The target is a peptidase M20 dimerisation domain-containing protein from Gemella, or possibly one domain of it. The site is mostly helical, with charged side chains alongside hydrophobic and aromatic ones.

Target sequence: MHTYLVNIFGKGGHGAEPHEAIDTTVITGEFVRKTAKYKNIEIISVKSGAAFNVISGKAEINLKTDNLEQLKSILASLLIYYGEQTRFEIIDI

Starting antibody Fv: VH: QVQLVQSGAEVKKPGASVKVSCKAFGYTDTFYLMHWVRQAPGQGLEWVGWIFIKYGLKNYAQKFQGRVTMTRDTSISTAYMELSRLRSDDTAVYYCARLPVRDPDLGIWGQGTMVTVSS VL: DIQMTQSPSSVSASVGDRVTIACRASESVRNILNWYQQRPGKAPQLLIYAASSLHSGVPSRFSGSGSGTDFTLTINSLQPEDFATYYCQQHFYDQYTFGGGTKLEIK

The two are predicted to dock like this:
Amino acid sequence: MHTYLVNIFGKGGHGAEPHEAIDTTVITGEFVRKTAKYKNIEIISVKSGAAFNVISGKAEINLKTDNLEQLKSILASLLIYYGEQTRFEIIDI
Amino acid sequence: QVQLVQSGAEVKKPGASVKVSCKAFGYTDTFYLMHWVRQAPGQGLEWVGWIFIKYGLKNYAQKFQGRVTMTRDTSISTAYMELSRLRSDDTAVYYCARLPVRDPDLGIWGQGTMVTVSS
Amino acid sequence: DIQMTQSPSSVSASVGDRVTIACRASESVRNILNWYQQRPGKAPQLLIYAASSLHSGVPSRFSGSGSGTDFTLTINSLQPEDFATYYCQQHFYDQYTFGGGTKLEIK
């Protein structure tokens, strides 16, 4: 199994204007739930931090998997749901 | 107005390959999945896989792993599905489609491409 | 893989009738379920997405309901153009799955 850093980018914002933001904390929750059925994906840590009254625009997920193409497919299908202002990066570490 | 237009019908022998094209008209966005779905004569719909047009990422149905290849050329707004090592039970109409995920996505289907595999 | 079971496999009905078609998933797909209509010799067309949301241009006589594992498509006051085959489809999981179809025939 290889260890990867997954960066998910959304659109952050202040809590007073949440309708314009794409909250990466919500996206990360959905990612964890979608991957829970896969024994070959092990989530090591998740960081989607926000300051008080700030919606997160970036999430960092450390995980292990033996199937990089499956990981890409899960991320792609997830981000299609949230739209073209989202993207991801996968870094082999 | 968005439209998906597929290549014409194909007749193939067992063991050959077929490549079906799907051209998108009236659409410049690439941030979507193009699905391929087939339907054998008198049968239901069967999902073959998708390609993410912007990034070229693919997800194939397990049944077709190792036999299907999906590609695209964004410069001419065209997606392709190639199925190799054809056998008679691959005889079907093959559709490209943009299947909806949320409200803003359209449920647009191509007209279908008949692929007949006969010995 | 998630199995999608439709019932009945066929139904005969008259113009003006109310018809209900069922779709059951082998595991929860939440509300991530679409309904399609396919007329003979034509490509499928989207009717309903997210279990209950009508696609643009779909007549209000069509409705969808359900969540989790049990879903229903209802057609009120059938019209001649409604005689077709209907498919449910889940996309909650990474392997997309269609139901086996329900053929609606004129009585």
């Amino acid at each position: 199994m290889h260890t990867y850093l997954v960066n998910i980018f959304g659109k952050g914002g202040h809590g007073a204007e949440p309708h314009e933001a794409i909250d990466t904390t919500v996206i990360t929750g959905e990612f964890v739930r979608k991957t829970a059925k896969y024994k070959n994906i092990e989530i090591i840590s998740v960081k989607s931090g926000a300051a008080f009254n700030v919606i997160s625009g970036k999430a960092e997920i450390n995980l292990k998997t033996d199937n990089l193409e499956q990981l890409k497919s899960i991320l792609a299908s997830l981000l299609i749901y949230y739209g073209e202002q989202t993207r991801f990066e996968i870094i082999d570490i | 107005q968005v439209q998906l237009v597929q290549s014409g019908a194909e007749v193939k022998k067992p063991g050959a390959s077929v490549k079906v094209s799907c051209k998108a008209f009236g659409y410049t966005d690439t941030f979507y999945l193009m699905h391929w779905v087939r339907q054998a004569p008198g049968q239901g719909l069967e999902w073959v896989g998708w390609i993410f047009i912007k990034y070229g990422l693919k997800n194939y149905a397990q049944k077709f792993q190792g036999r299907v290849t999906m590609t695209r050329d964004t410069s001419i707004s065209t997606a392709y599905m190639e199925l190799s090592r054809l056998r008679s039970d691959d005889t079907a109409v093959y559709y490209c489609a943009r299947l909806p995920v949320r409200d803003p996505d359209l449920g647009i289907w191509g007209q279908g491409t008949m692929v007949t595999v006969s010995s | 893989d998630i199995q999608m079971t439709q019932s009945p496999s066929s139904v005969s009905a008259s113009v003006g009738d109310r018809v209900t078609i069922a779709c059951r998933a082998s595991e929860s797909v939440r509300n991530i379920l679409n309904w399609y209509q396919q007329r003979p010799g034509k490509a499928p067309q989207l009717l309903i997405y997210a279990a209950s949301s009508l696609h643009s241009g779909v007549p209000s006589r069509f409705s969808g309901s359900g969540s989790g594992t049990d879903f229903t498509l209802t057609i009120n006051s059938l019209q001649p153009e409604d005689f077709a085959t209907y498919y449910c489809q889940q996309h909650f999981y990474d392997q997309y799955t269609f139901g086996g179809g329900t053929k609606l025939e004129i009585k």

Residues are numbered sequentially along each chain. All structures and binding outcomes here are predictions, with no measured affinities behind them. Each design alters the parent sequence, meaning the best so far, and its changes carry forward only if it ranks better.

What happens with heavy-chain V101W and R102L plus light-chain R30Y?

Prediction: Predicted affinity is much lower. In the parent sequence, heavy-chain V101 rests on target I80 and Y81, heavy-chain R102 on Y81, and light-chain R30 forms a salt bridge with target E30. Crowding and lost charge are plausible causes, but no reliable pose emerges.

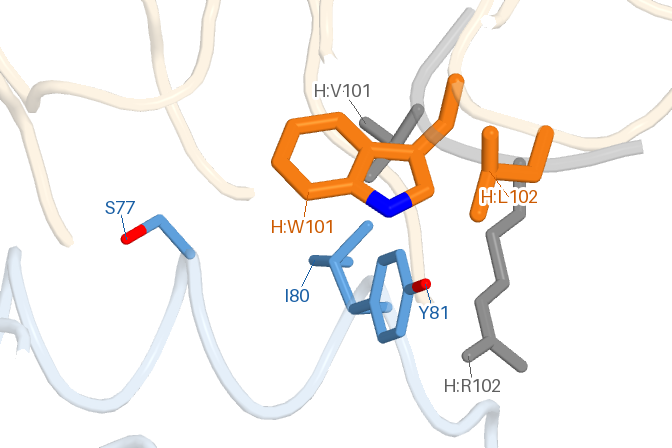
Heavy-chain V101W and R102L are overlaid on the parent pose near target I80 and Y81, with old side chains gray, new ones orange and target residues blue. The close-ups each come from a single predicted structure, whose polar contacts are dashed; some don't hold up in repeat predictions, and the text doesn't count them.

How do heavy-chain F52L and Y55E fare with light-chain D94A?

Prediction: This design ranks worse. Its pose is uncertain, but it gives up the heavy-chain F52 ring against target A76 and I80. Alanine also cannot keep light-chain D94's salt bridge to target K37 or its hydrogen bond to Y38.

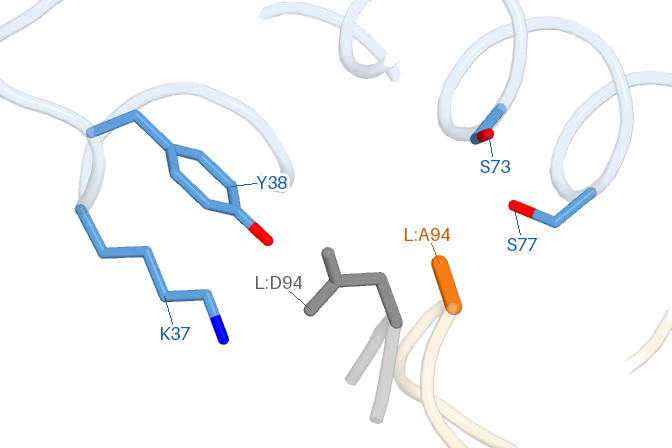
Light-chain D94A is overlaid on the parent pose near target K37 and Y38.

What does heavy-chain R102P do alone?

Prediction: It is predicted to weaken binding sharply. The arginine lies against target Y81, and proline may both remove that contact and distort the CDR-H3 loop. The model cannot place this design with confidence.

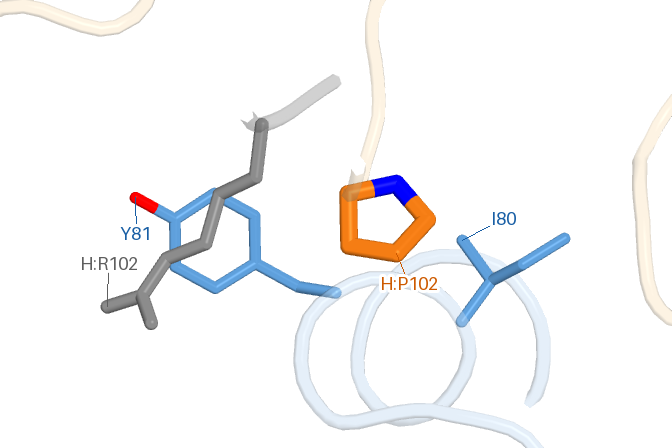
Heavy-chain R102P is shown beside target I80 and Y81.

What about heavy-chain F31D, W50H and N59K?

Prediction: The design is less likely to bind, by the model. Heavy-chain F31 covers target L79, I80, G83 and E84, while heavy-chain W50 and N59 meet target S73. Aspartate seems ill suited to a greasy patch bordering a glutamate, though the pose is unresolved and no change is isolated.

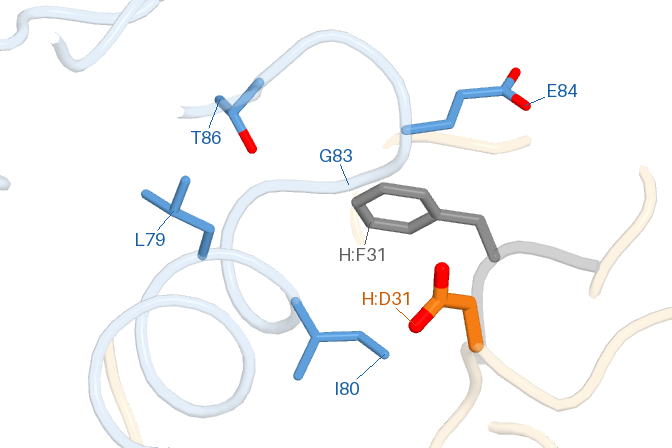
Heavy-chain F31D appears with target L79, I80, G83 and E84.

How do heavy-chain D29S, L33F and F52D compare?

Prediction: They rank far worse, with no dependable pose. In the parent sequence, heavy-chain L33 and F52 both touch target I80, and heavy-chain D29 only grazes target E84. Putting a charge against the isoleucine is a likely cost.

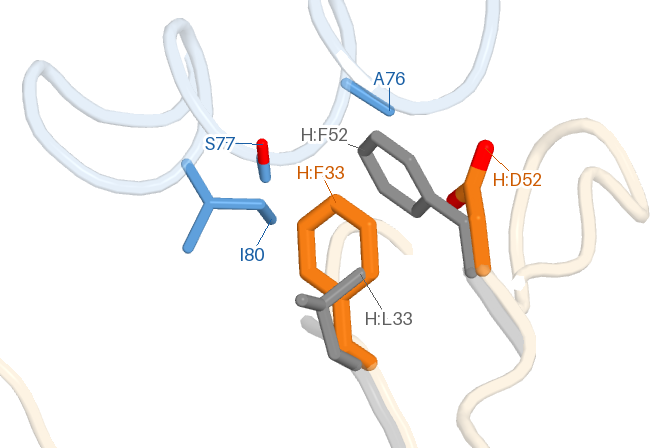
Heavy-chain L33F and F52D are overlaid on the parent pose by target A76, S77 and I80.

What if heavy-chain L57Y joins light-chain F92D and D94I?

Prediction: Predicted affinity is higher, and this becomes the parent sequence. Heavy-chain Y57 keeps leucine's contacts with target K72 and F88 and adds A76. Light-chain D92 replaces packing against target R33 with a salt bridge, despite the nearby negative charge of target E30. Light-chain I94 trades polar bonds for packing against target Y38 and I74. Any of the three could contribute.

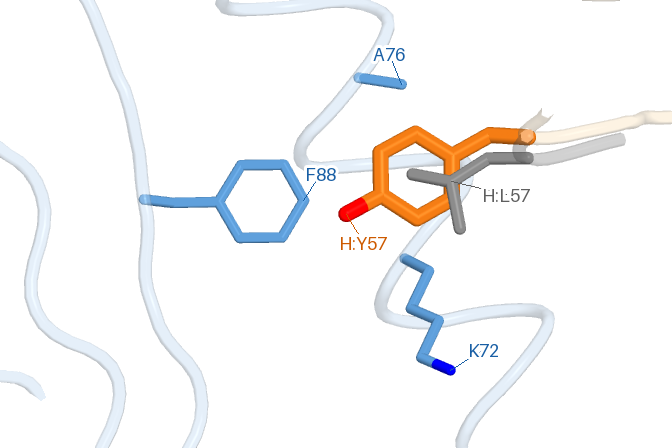
Heavy-chain L57Y is shown with target K72, A76 and F88.

Where does heavy-chain F52I land?

Prediction: It ranks worse. Isoleucine still reaches target A76 and I80, but contacts shift elsewhere: heavy-chain N59 leaves target S73, and heavy-chain R102 loses a hydrogen bond to the target Y81 backbone. A flat ring may seat the antibody better than a branched side chain.

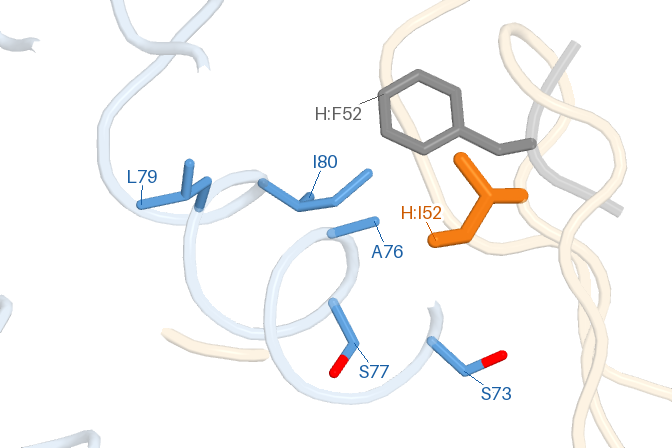
Heavy-chain F52I appears beside target A76 and I80.

What comes of heavy-chain L33Y with light-chain R30Q and Y93V?

Prediction: Together they are predicted to diminish binding greatly. In a different pose, heavy-chain Y33 hydrogen-bonds to the target backbone at A76 and I80. However, light-chain Q30 loses the salt bridge to target E30, and light-chain V93 no longer leans on target K37. New hydrogen bonds need not mean a better interface.

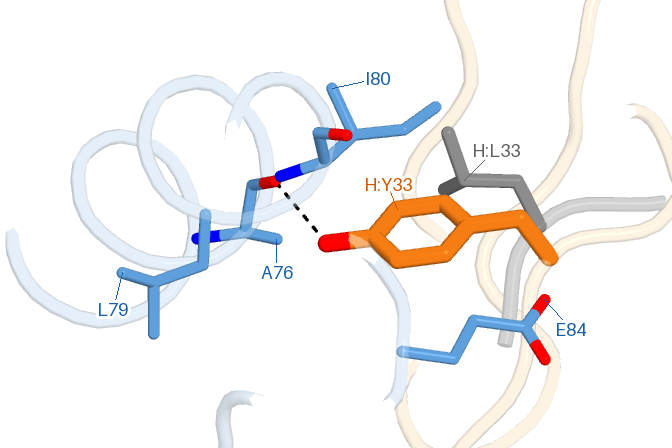
Heavy-chain L33Y is shown near target A76, I80 and E84, with the parent overlaid on the new pose.

How does light-chain Y93F fare?

Prediction: Predicted affinity is lower. Without its hydroxyl, the ring moves from target K37 to K34, S77 and Y81, while heavy-chain N59 loses target S73. The hydroxyl may help hold the ring in a more favorable place.

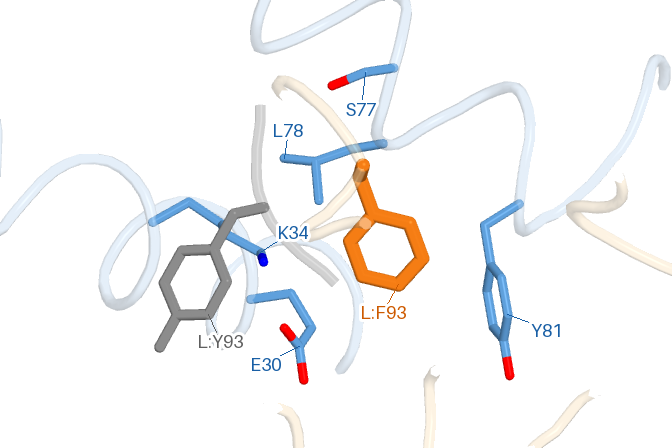
Light-chain Y93F is shown near target K34, S77 and Y81, with the parent overlaid on the new pose.

What follows from heavy-chain L33N, Y57W and V101I?

Prediction: By the model, this design is far less likely to bind. Asparagine makes a neighbor of target I80 polar, and tryptophan adds bulk where tyrosine meets target K72, A76 and F88. Without a trustworthy pose, either explanation is tentative.

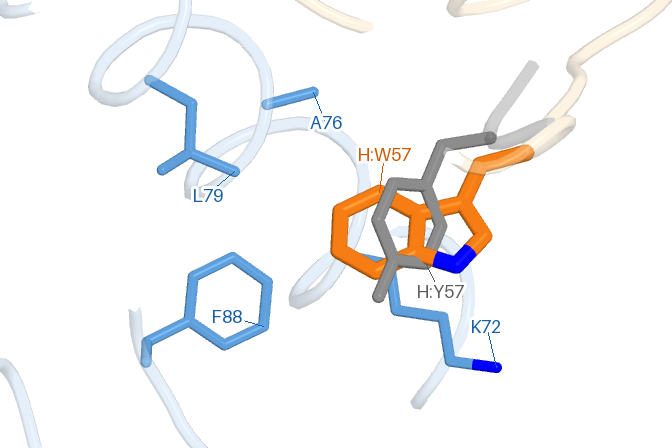
Heavy-chain Y57W appears with target K72, A76 and F88.

What is the effect of light-chain E27D?

Prediction: It is predicted to strengthen binding and is carried forward. Glutamate only brushes target K37, and aspartate makes no lasting contact, so direct contacts do not explain the gain. The shorter side chain may let its neighbors settle: light-chain S28 gains a backbone hydrogen bond to target K37, and light-chain D92 a salt bridge to target K34.

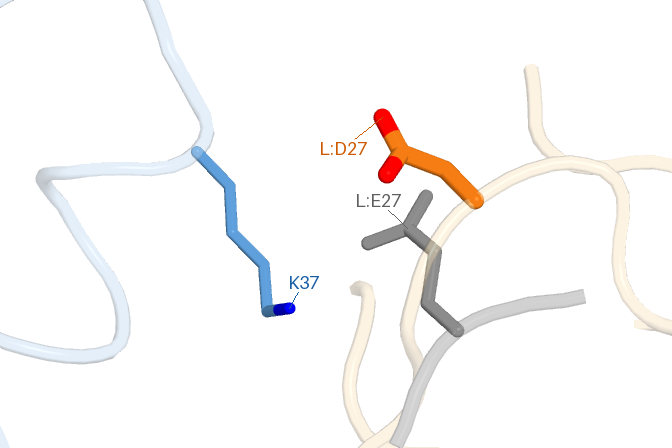
Light-chain E27D is shown with target K37.

How about heavy-chain F52V, Y55R and R102K?

Prediction: The combination ranks worse. Heavy-chain V52 scarcely reaches the patch of target A76, L79 and I80 that phenylalanine covers, and heavy-chain K102 lacks arginine's hydrogen bond to target Y81. New bonds from heavy-chain R55 to the target backbone at E84 and T86 apparently do not compensate.

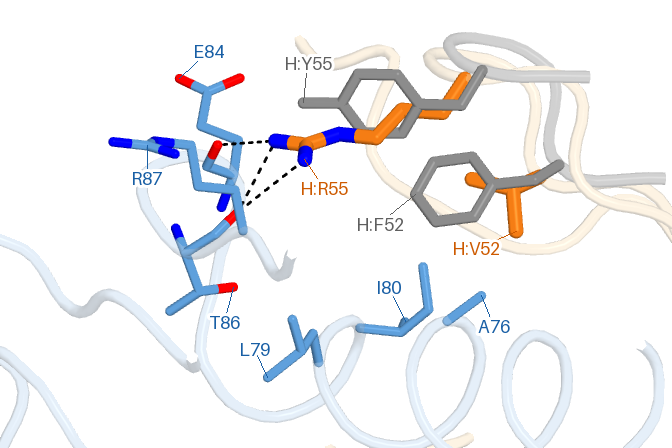
Heavy-chain F52V and Y55R appear near target A76, I80, E84 and T86.

What does light-chain D92W do?

Prediction: This change is predicted to weaken binding. Tryptophan spreads over target E30, R33 and K34 but forfeits aspartate's salt bridges to K34 and K37. Charge pairing seems to matter more here than added surface.

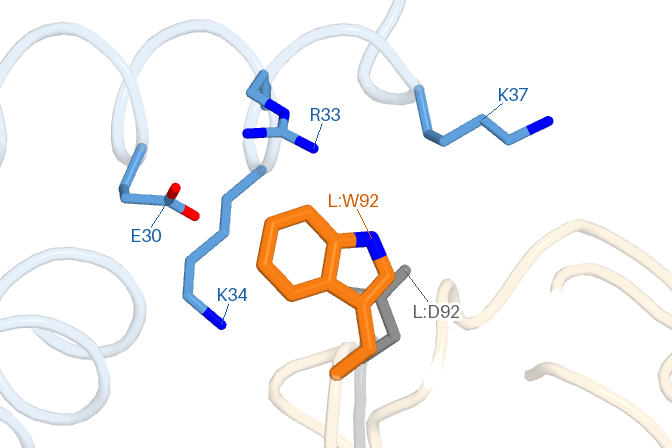
Light-chain D92W is shown among target E30, R33, K34 and K37.

What happens when heavy-chain D29S and L33F accompany light-chain I32K?

Prediction: The design ranks better and becomes the parent sequence. Heavy-chain F33 extends leucine's contact with target I80 to A76 and S77, although heavy-chain V101 lets go of I80. The other two new residues barely reach the target, so the ring is the likeliest contributor, though it is not isolated. Both heavy-chain changes fare badly alongside F52D in an earlier background, which casts suspicion on that aspartate.

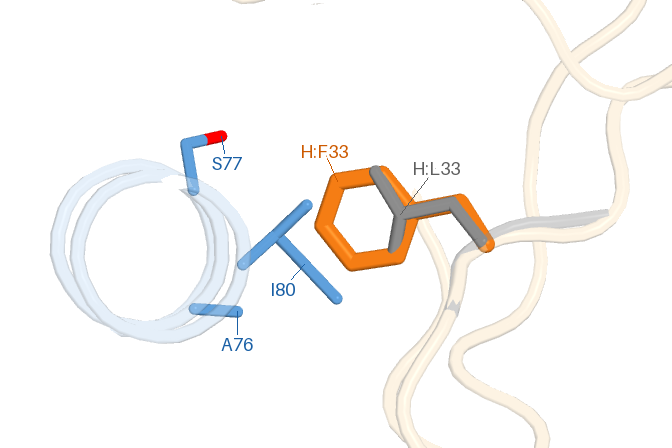
Heavy-chain L33F appears against target A76, S77 and I80.

Where do heavy-chain T30N, F33Y and F52S land?

Prediction: Predicted affinity is far lower. Heavy-chain S52 loses all of the ring's contacts with target A76, L79 and I80. Heavy-chain Y33 swaps packing on target A76 and S77 for a hydrogen bond to the A76 backbone, while heavy-chain position 30 stays clear of the target. Lost hydrophobic cover probably explains the drop.

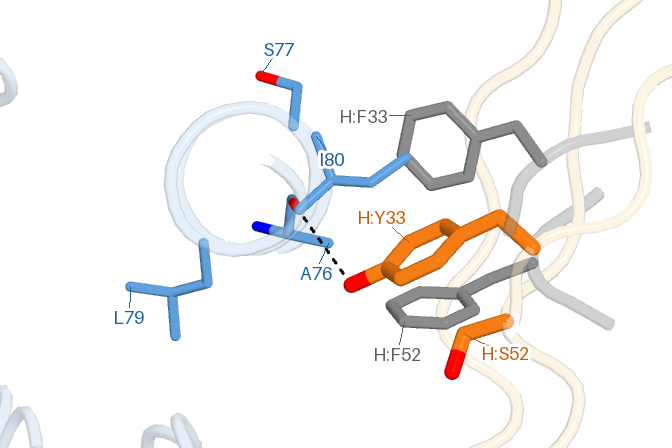
Heavy-chain F33Y and F52S are shown by target A76, S77, L79 and I80.

The best design combines heavy-chain D29S, L33F and L57Y with light-chain E27D, I32K, F92D and D94I. It ranks far better than the start, and its interface is modelled with confidence.

Final sequence: VH: QVQLVQSGAEVKKPGASVKVSCKAFGYTSTFYFMHWVRQAPGQGLEWVGWIFIKYGYKNYAQKFQGRVTMTRDTSISTAYMELSRLRSDDTAVYYCARLPVRDPDLGIWGQGTMVTVSS VL: DIQMTQSPSSVSASVGDRVTIACRASDSVRNKLNWYQQRPGKAPQLLIYAASSLHSGVPSRFSGSGSGTDFTLTINSLQPEDFATYYCQQHDYIQYTFGGGTKLEIK

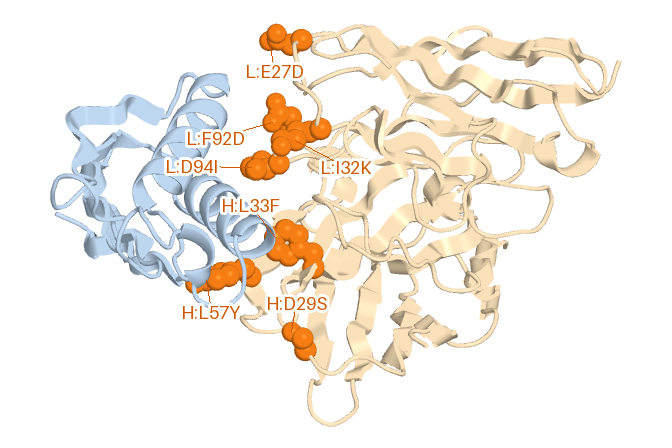
The whole complex shows the target in pale blue, the binder in pale orange and side chains that differ from the start as orange spheres.

The predictions favor aromatic cover over target A76, L79 and I80, supplied by heavy-chain F31, F33 and F52. Around that core, heavy-chain Y57 meets target K72 and F88, heavy-chain W50 and N59 meet target S73, and heavy-chain V101 and R102 hold target Y81.

On the light chain, they favor matched charges, with D92 facing target K34 and K37 and R30 facing target E30. The light chain also does best with a short acid at 27, tyrosine at 93 against target K37, and, in the combination tested, isoleucine at 94 against target I74.

The predictions argue against smaller or polar residues at heavy-chain 52, proline at heavy-chain 102, tryptophan at light-chain 92 and removing the hydroxyl at light-chain 93. Polar groups at heavy-chain 31 and 33 also look unfavorable, though that evidence comes only from combined changes.